Side-chain swaps in a minibinder against azurin

The target was azurin, a copper protein from Pseudomonas: MIRKLVAISLLSLASGQLLAAECSATVDSTDQMMYDTKAIQIDKSCKEFTLNLTHSGSLPKNVMGHNWVLSKKADASAITTDGMSVGIDKDYVKPDDTRVIAHTKIIGAGENDSVTFDVSKLDPAEDYQFFCTFPGHISMMKGAVTLK

The starting binder had 77 residues: SLAARLADLEFQFKQIKEFIRILRAVIKEFKKQLRNSSDGMNRRHIKKEIRLASRWLRIELADLKIVKAERDEDRGQ

Backbone model:
Amino acid sequence: MIRKLVAISLLSLASGQLLAAECSATVDSTDQMMYDTKAIQIDKSCKEFTLNLTHSGSLPKNVMGHNWVLSKKADASAITTDGMSVGIDKDYVKPDDTRVIAHTKIIGAGENDSVTFDVSKLDPAEDYQFFCTFPGHISMMKGAVTLK
Amino acid sequence: SLAARLADLEFQFKQIKEFIRILRAVIKEFKKQLRNSSDGMNRRHIKKEIRLASRWLRIELADLKIVKAERDEDRGQ
Repeated sequence: MIRKLVAISLLSLASGQLLAAECSATVDSTDQMMYDTKAIQIDKSCKEFTLNLTHSGSLPKNVMGHNWVLSKKADASAITTDGMSVGIDKDYVKPDDTRVIAHTKIIGAGENDSVTFDVSKLDPAEDYQFFCTFPGHISMMKGAVTLK
Repeated sequence: SLAARLADLEFQFKQIKEFIRILRAVIKEFKKQLRNSSDGMNRRHIKKEIRLASRWLRIELADLKIVKAERDEDRGQ
């Protein structure tokens, strides 16, 4: 009885989310070095996907800046290390890094940035991760991207 | 493997060092905001943020010591 009611509620919420195949998401980031989600599901029917990043809080970008960077999970550490060395003026992402599928700029509190990428770049058999490359943030600021 | 473990420890060490530097900058920025605020509720919020960042800094300093010790031991192997 209780499991059936919970399952119906979860399915209803999921169905409501999926009825209008949304090819975008908004993710907030905070002064506590957190995204507001740990997972993003992208509908395979999307040709492009848009990620809108916001920053709630009060800290400026040189102190608590955040970006959203998408890559294969296996590449995340190397991307982060290489990004640290190029500095904030390059958004902590090495220029022309072919391992990076998409990234926003580094933003501070009250700012926003968006990135749009071709969903065909994602292989359903591959593990993808989104993360922040601001130095030190990836330990707390990461999550999964999956298709459907 | 030892090589994979050492690479992970080097990554953790570099990230913790940078986060410590940033936490010190966060505390400094909130102290600046506190000096410039006269609103009682806002002052309480800023003081809470300083306490949280200071606690995080202490944790990261302790973790840095642990990670450094493990890295130095693996380098000696």

The site was a largely nonpolar patch of azurin loops, including Met33, Leu59, Val63, Phe134 and Pro135, bordered by helical residues from Ser77 to Met84. The binder laid its first helix across it, from Phe11 to Phe30, while its second helix contributed Glu49 and Trp56. All structures and effects on binding described here were a prediction model's presumably reasonable guesses, and none was measured. Each variant was compared with its parent sequence, the best binder up to that point.

The first variant changed phenylalanine 11 to tyrosine and glutamate 18 to aspartate. The ring had rested on azurin's Ser77, Thr80 and Ile138, and the glutamate on its Met84 and Pro135. The pair was predicted to weaken binding. No reliable pose emerged, so the added hydroxyl and the shorter acid both remained possible causes.

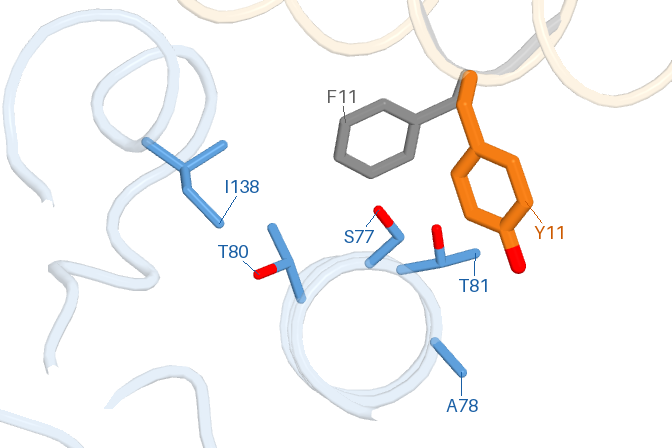
Phenylalanine 11 (gray) to tyrosine (orange), overlaid on the parent pose near azurin's Ser77, Thr80 and Ile138 (blue). Throughout, dashed lines are the polar contacts of just the one model drawn; some don't hold up in repeat predictions, and the text doesn't count them.

Swapping isoleucine 22 to tyrosine and glutamate 49 to serine altered a contact with azurin's Phe134 and a hydrogen bond to its Gln32, respectively. This variant came out behind in the prediction and could not be placed with confidence. Tyrosine may have been too bulky, or serine too short.

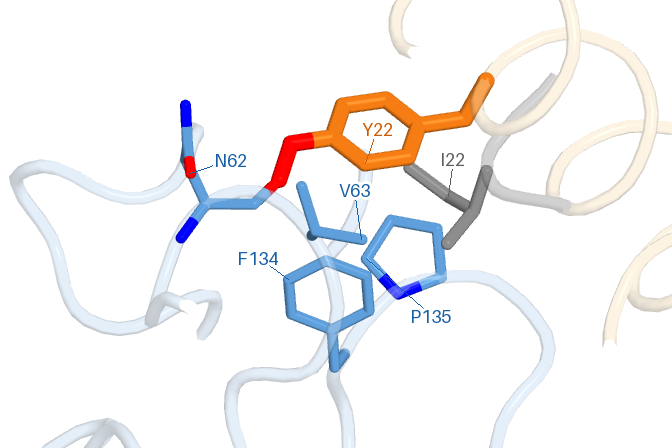
Isoleucine 22 to tyrosine, beside azurin's Val63, Phe134 and Pro135.

Isoleucine 22 to proline came with valine 26 to methionine, one turn along, where the valine had met azurin's Leu59 and Val63. The result was expected to be a weaker binder. Its position was uncertain, but proline lacks a backbone amide hydrogen and plausibly disturbed the first helix.

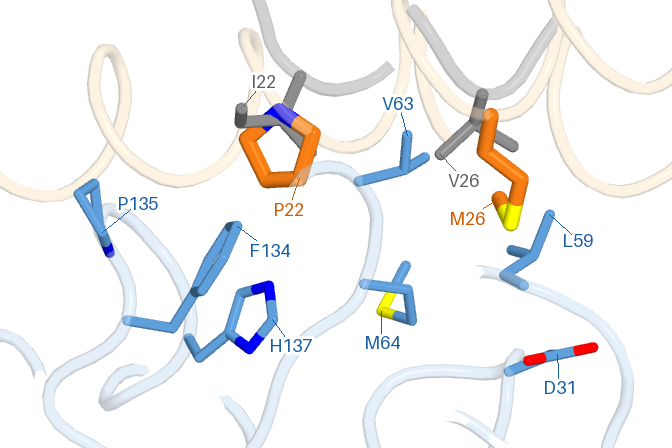
Valine 26 to methionine and isoleucine 22 to proline, overlaid on the parent pose near azurin's Leu59, Val63 and Phe134.

Another variant took glutamine 15 to serine and glutamate 29 to valine. The glutamine had hydrogen-bonded to the backbone of azurin's Gly136, and the glutamate had leaned on its Leu59 and Pro60. The change was computed to be unfavorable. No dependable pose was found, though serine was probably too short to make the same hydrogen bond.

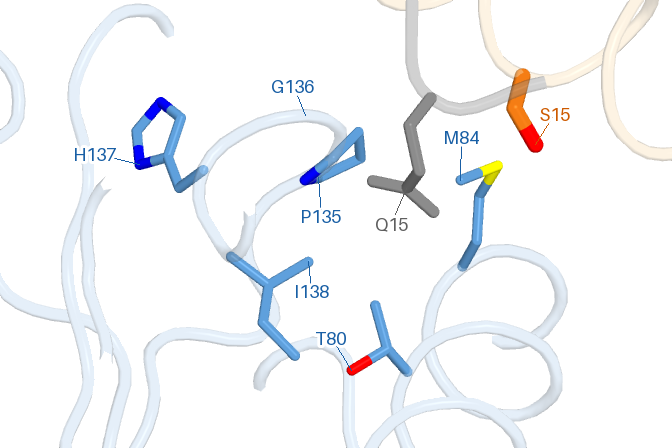
Glutamine 15 to serine, near azurin's Gly136 and Ile138.

Isoleucine 22 to tryptophan and glutamate 49 to leucine again replaced the partners of azurin's Phe134 and Gln32. Together they were predicted to weaken binding, and the complex was left ill defined. The indole may have crowded the target's loops, while leucine's side chain could offer no hydrogen bond.

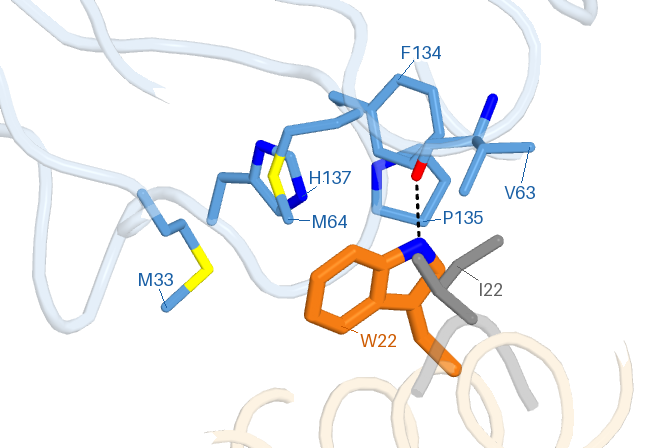
Isoleucine 22 to tryptophan, among azurin's Val63, Phe134 and Pro135.

Lysine 14 to alanine was combined with tryptophan 56 to lysine. The old lysine had no lasting partner, whereas the tryptophan had lain against azurin's Met33 and Met140. This variant came out ahead in the prediction and became the parent sequence. Its Ala14 only grazed azurin's Met84, and its Lys56 held no steady contact, so the contacts did not explain the gain. Alanine's preference for helices may have contributed.

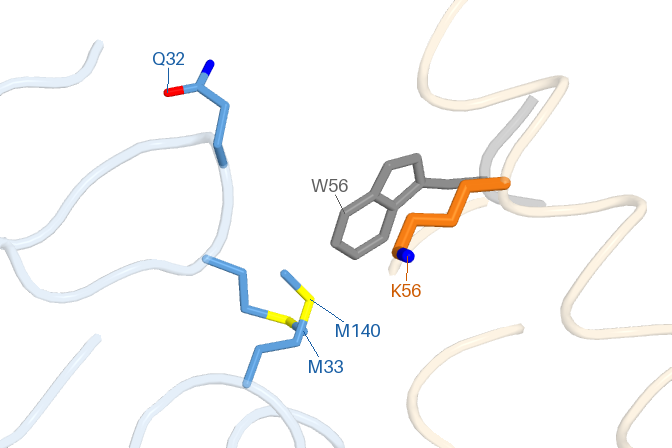
Tryptophan 56 to lysine, near azurin's Gln32, Met33 and Met140.

Phenylalanine 11 to glutamine and phenylalanine 19 to alanine replaced two rings, the first against azurin's Ser77, Thr80 and Ile138 and the second against its Met33. The swaps were predicted to weaken binding greatly. No trustworthy pose remained, probably because so much nonpolar surface had gone at once.

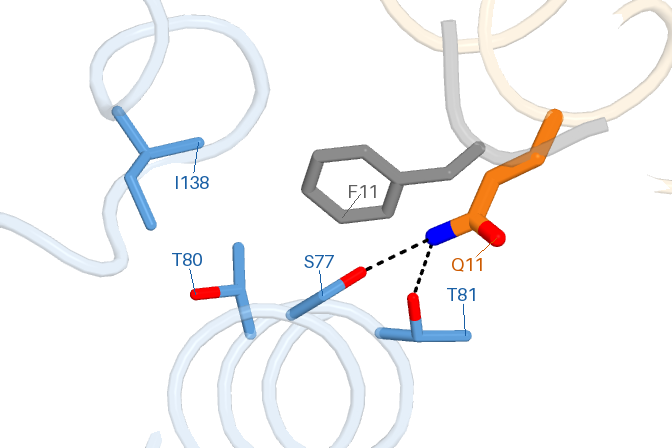
Phenylalanine 11 to glutamine, beside azurin's Ser77, Thr80 and Ile138.

The same two rings were exchanged in phenylalanine 11 to asparagine and phenylalanine 19 to valine. This was computed to be unfavorable. The asparagine merely brushed azurin's Thr81, and the valine its Gly136. The binder's Ile22 gained contact with target Pro135, but its Gln15 lost target Ile138. The smaller side chains apparently could not fill the space the rings had occupied.

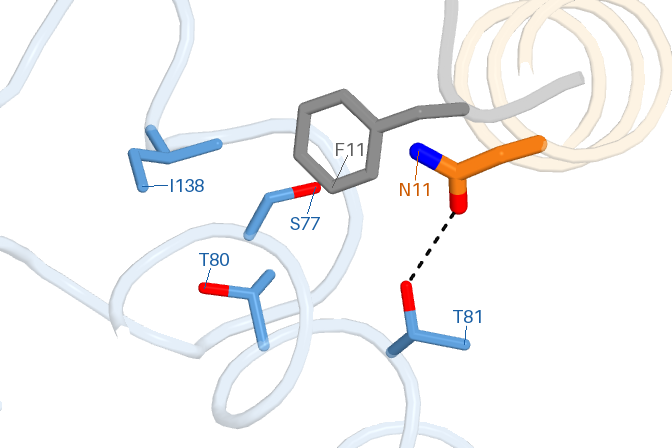
Phenylalanine 11 to asparagine, near azurin's Thr80, Thr81 and Ile138.

Glutamate 18 to glutamine neutralized the residue lying on azurin's Met84 and Pro135, while glutamine 33 to isoleucine replaced one that skimmed its Ser58 and Leu59. The variant was expected to be a weaker binder. It had no well-defined placement; the lost charge may have mattered, but the two swaps could not be separated.

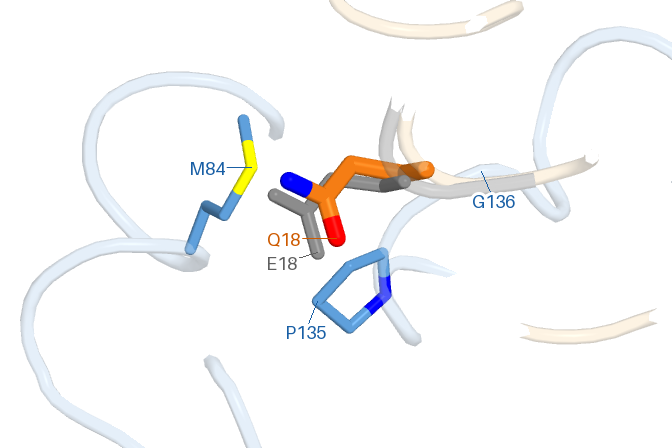
Glutamate 18 to glutamine, beside azurin's Met84 and Pro135.

Phenylalanine 11 to valine and glutamine 33 to asparagine changed opposite ends of the first helix's contact face, by azurin's Thr80 and Leu59 respectively. The pair came out behind in the prediction. The asparagine kept the same light contacts, but the valine found no steady partner. Although the binder's Phe19 gained target Gly136, its Gln15 lost both the hydrogen bond to that residue and contact with target Ile138. The ring at position 11 may therefore have helped seat the neighboring turn.

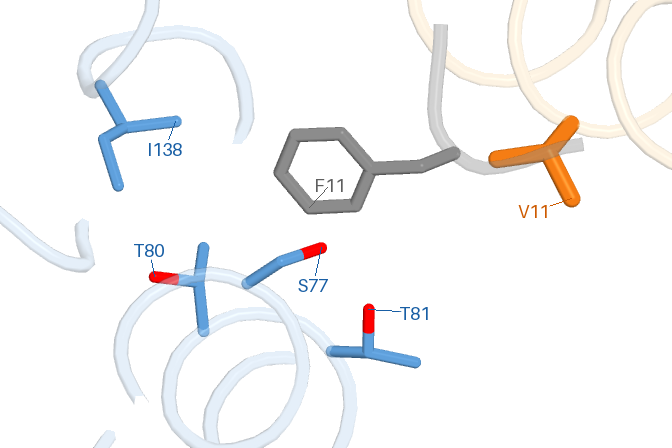
Phenylalanine 11 to valine, near azurin's Ser77, Thr80 and Ile138.

Phenylalanine 13 to valine, at a position with no regular target contact, accompanied glutamate 49 to glutamine, at the hydrogen bond to azurin's Gln32. Predicted binding was about the same, and the parent sequence was retained. The valine stayed out of contact and the amide kept the hydrogen bond, suggesting that this bond needed no charge.

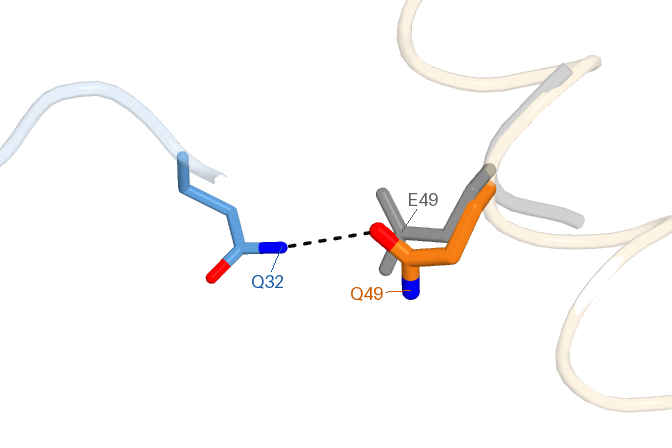
Glutamate 49 to glutamine, beside azurin's Gln32.

Next came alanine 25 to lysine and, in the second helix, leucine 52 to isoleucine. The alanine had just reached azurin's Val63, and the leucine had no consistent partner. These swaps were predicted to strengthen binding, and both entered the parent sequence. Neither position changed its contacts, but the binder's Phe19 now met target Met140. Any benefit was presumably indirect, perhaps through how the helices sat together.

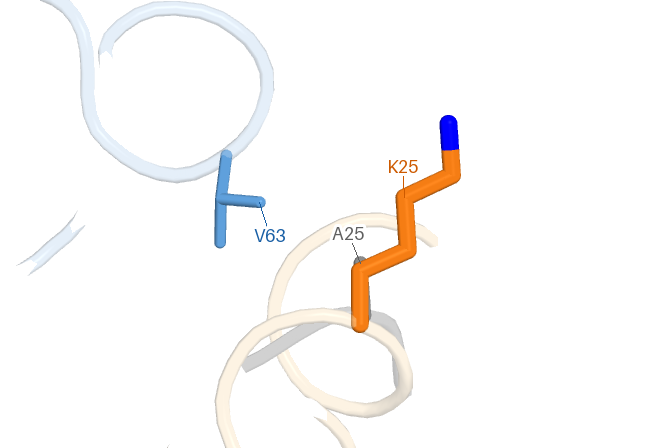
Alanine 25 to lysine, near azurin's Val63.

Glutamate 18 to proline and glutamate 49 to methionine replaced the acid on azurin's Met84 and Pro135 and the one bonded to its Gln32. The combination was computed to be highly unfavorable. It gave no credible pose, as might follow from a proline in mid-helix and the loss of a polar partner.

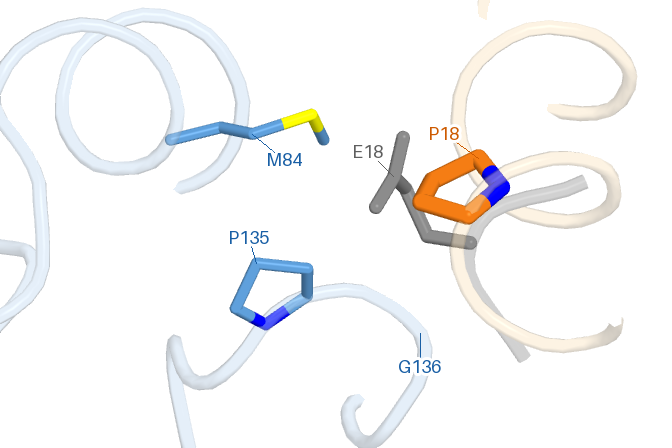
Glutamate 18 to proline, beside azurin's Met84 and Pro135.

Glutamate 49 to glutamine was then paired with lysine 56 to tryptophan. In this parent sequence both old residues hydrogen-bonded to azurin's Gln32, the lysine to its backbone. The variant was expected to be a much stronger binder, and both swaps were carried forward.

The pose shifted. The tryptophan hydrogen-bonded to the backbone of azurin's Asp31 and nestled against its Gln32, Met33, Met64 and Met140, while the glutamine bonded to the backbone of target Ser58 and lay on Leu59. The binder's Phe19 traded target Met140 for Phe134, Pro135 and His137; its Gln15 lost target Ile138, and its Val26 lost target Leu59. Flexible methionines mold well around an indole, which plausibly helped. Yet the same glutamine had appeared in a neutral variant, and tryptophan had been removed in a favorable one, so the gain probably depended on their combination or on the intervening swaps.

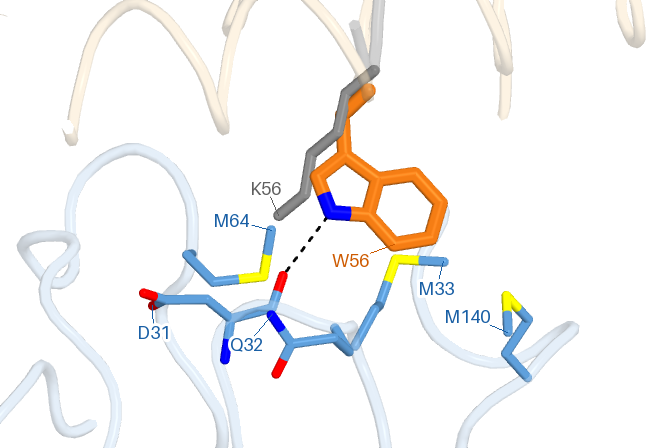
Lysine 56 to tryptophan, with the old binder overlaid on the new pose, among azurin's Asp31, Gln32, Met33, Met64 and Met140.

Glutamine 15 to tyrosine and isoleucine 22 to proline altered the hydrogen bond to azurin's Gly136 and a side chain now set among its Val63, Phe134 and Pro135. The variant came out far behind in the prediction, with no reliable placement. Proline again may have distorted the helix, and tyrosine was unlikely to reproduce the amide's geometry.

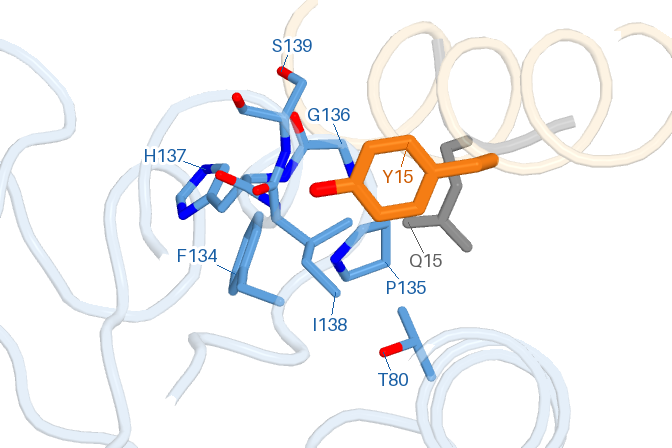
Glutamine 15 to tyrosine, overlaid on the parent pose near azurin's Pro135, Gly136 and Ile138.

In glutamate 18 to tryptophan and phenylalanine 30 to glutamine, the acid had touched azurin's Met84 and Pro135, and the ring its Leu59, Pro60 and Val63. The swaps were predicted to weaken binding sharply. In a shifted pose, the new tryptophan lay on target Met33 and Met140, while the glutamine bonded to target Asp31 and touched Leu59. The binder's Phe19 lost target Phe134 and Pro135, and its Ile22 lost target Val63. The new contacts seemingly could not repay the loss of central packing.

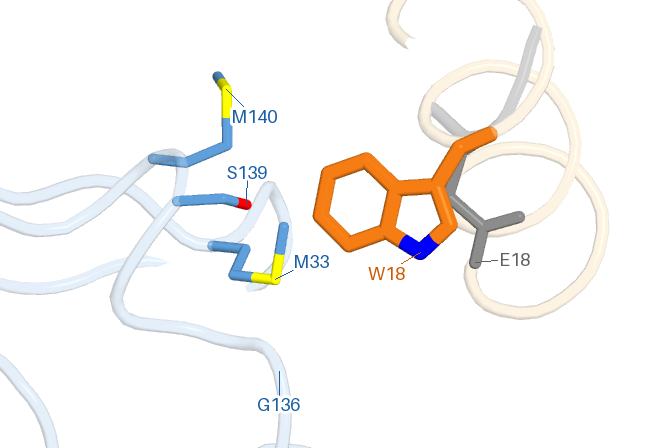
Glutamate 18 to tryptophan, with the old binder overlaid on the new pose, near azurin's Met33 and Met140.

Glutamate 18 to leucine, again facing azurin's Met84 and Pro135, came with isoleucine 52 to tyrosine, where the isoleucine now rested on target Asp31 and Leu59. This was expected to be a much weaker binder. Its pose was unresolved; position 18 may have needed its polar tip, or position 52 may have lacked room for a ring.

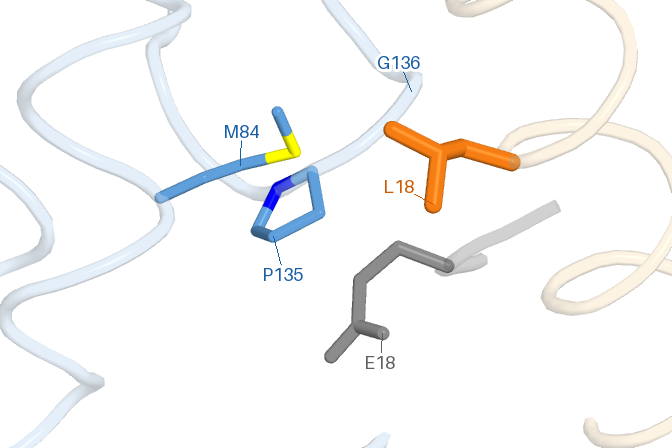
Glutamate 18 to leucine, beside azurin's Met84 and Pro135.

Phenylalanine 11 to tryptophan and phenylalanine 19 to tryptophan enlarged the ring on azurin's Ser77, Thr80 and Ile138 and the one among its Met33, Phe134, Pro135 and His137. The change was computed to be strongly unfavorable. The binder adopted a different pose, with its Trp11 lacking a steady partner and its Trp19 over target Ser58 and Leu59. One or both indoles were probably too large for the original seats.

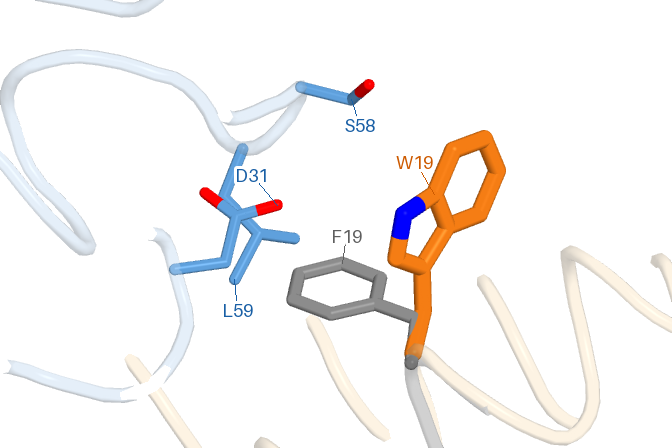
Phenylalanine 19 to tryptophan, with the old binder overlaid on the new pose, near azurin's Asp31, Ser58 and Leu59.

Valine 26 to glycine and histidine 45 to lysine replaced a residue lying on azurin's Asn62 and Val63 and a second-helix residue that grazed its Ser58. Predicted binding was essentially unchanged, and the parent sequence stayed. The glycine scarcely reached target Val63 and the lysine had no stable contact, while the binder's Leu23 lost target Val63 and its Lys48 lost a hydrogen bond to target Ser58. The contacts did not explain why these losses were tolerated.

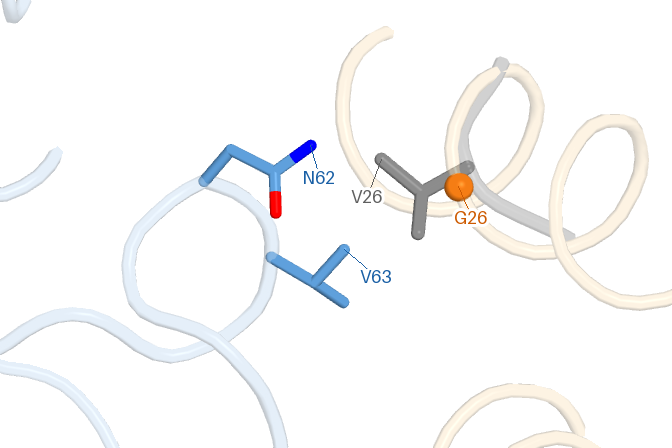
Valine 26 to glycine, beside azurin's Asn62 and Val63.

The best design carried lysine 14 to alanine, alanine 25 to lysine, glutamate 49 to glutamine and leucine 52 to isoleucine, with its Trp56 restored. It came out far ahead of the start in the prediction, with a confidently modelled interface.

Its sequence was: SLAARLADLEFQFAQIKEFIRILRKVIKEFKKQLRNSSDGMNRRHIKKQIRIASRWLRIELADLKIVKAERDEDRGQ

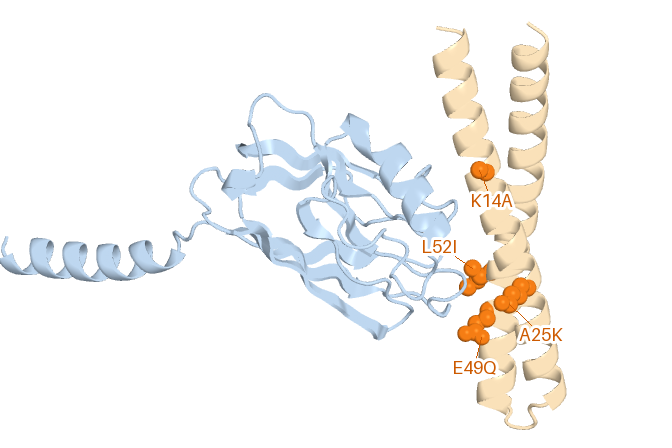
The final complex, with azurin pale blue, the binder pale orange and side chains that differ from the start as orange spheres.

The predictions favored a first helix with closely fitted nonpolar side chains: Phe11 against azurin's Thr80 and Ile138, Phe19 and Ile22 around its Phe134 and Pro135, and Phe30 on its Leu59, Pro60 and Val63. Among these they favored a glutamine at binder position 15, long enough to reach the backbone of target Gly136, and a glutamate at 18. On the second helix, the preferred arrangement set Trp56 among azurin's methionines and Ile52 on its Leu59, with the binder's Gln49 and Trp56 both hydrogen-bonding to loop backbone.

Because swaps came in pairs, each preference remained an inference. Binder positions 13, 26 and 45 tolerated the changes tried. The predictions argued against prolines in the first helix, smaller or larger replacements for the binder's Phe11 and Phe19, bulky rings at its positions 22 and 52, and every replacement tried for its Glu18.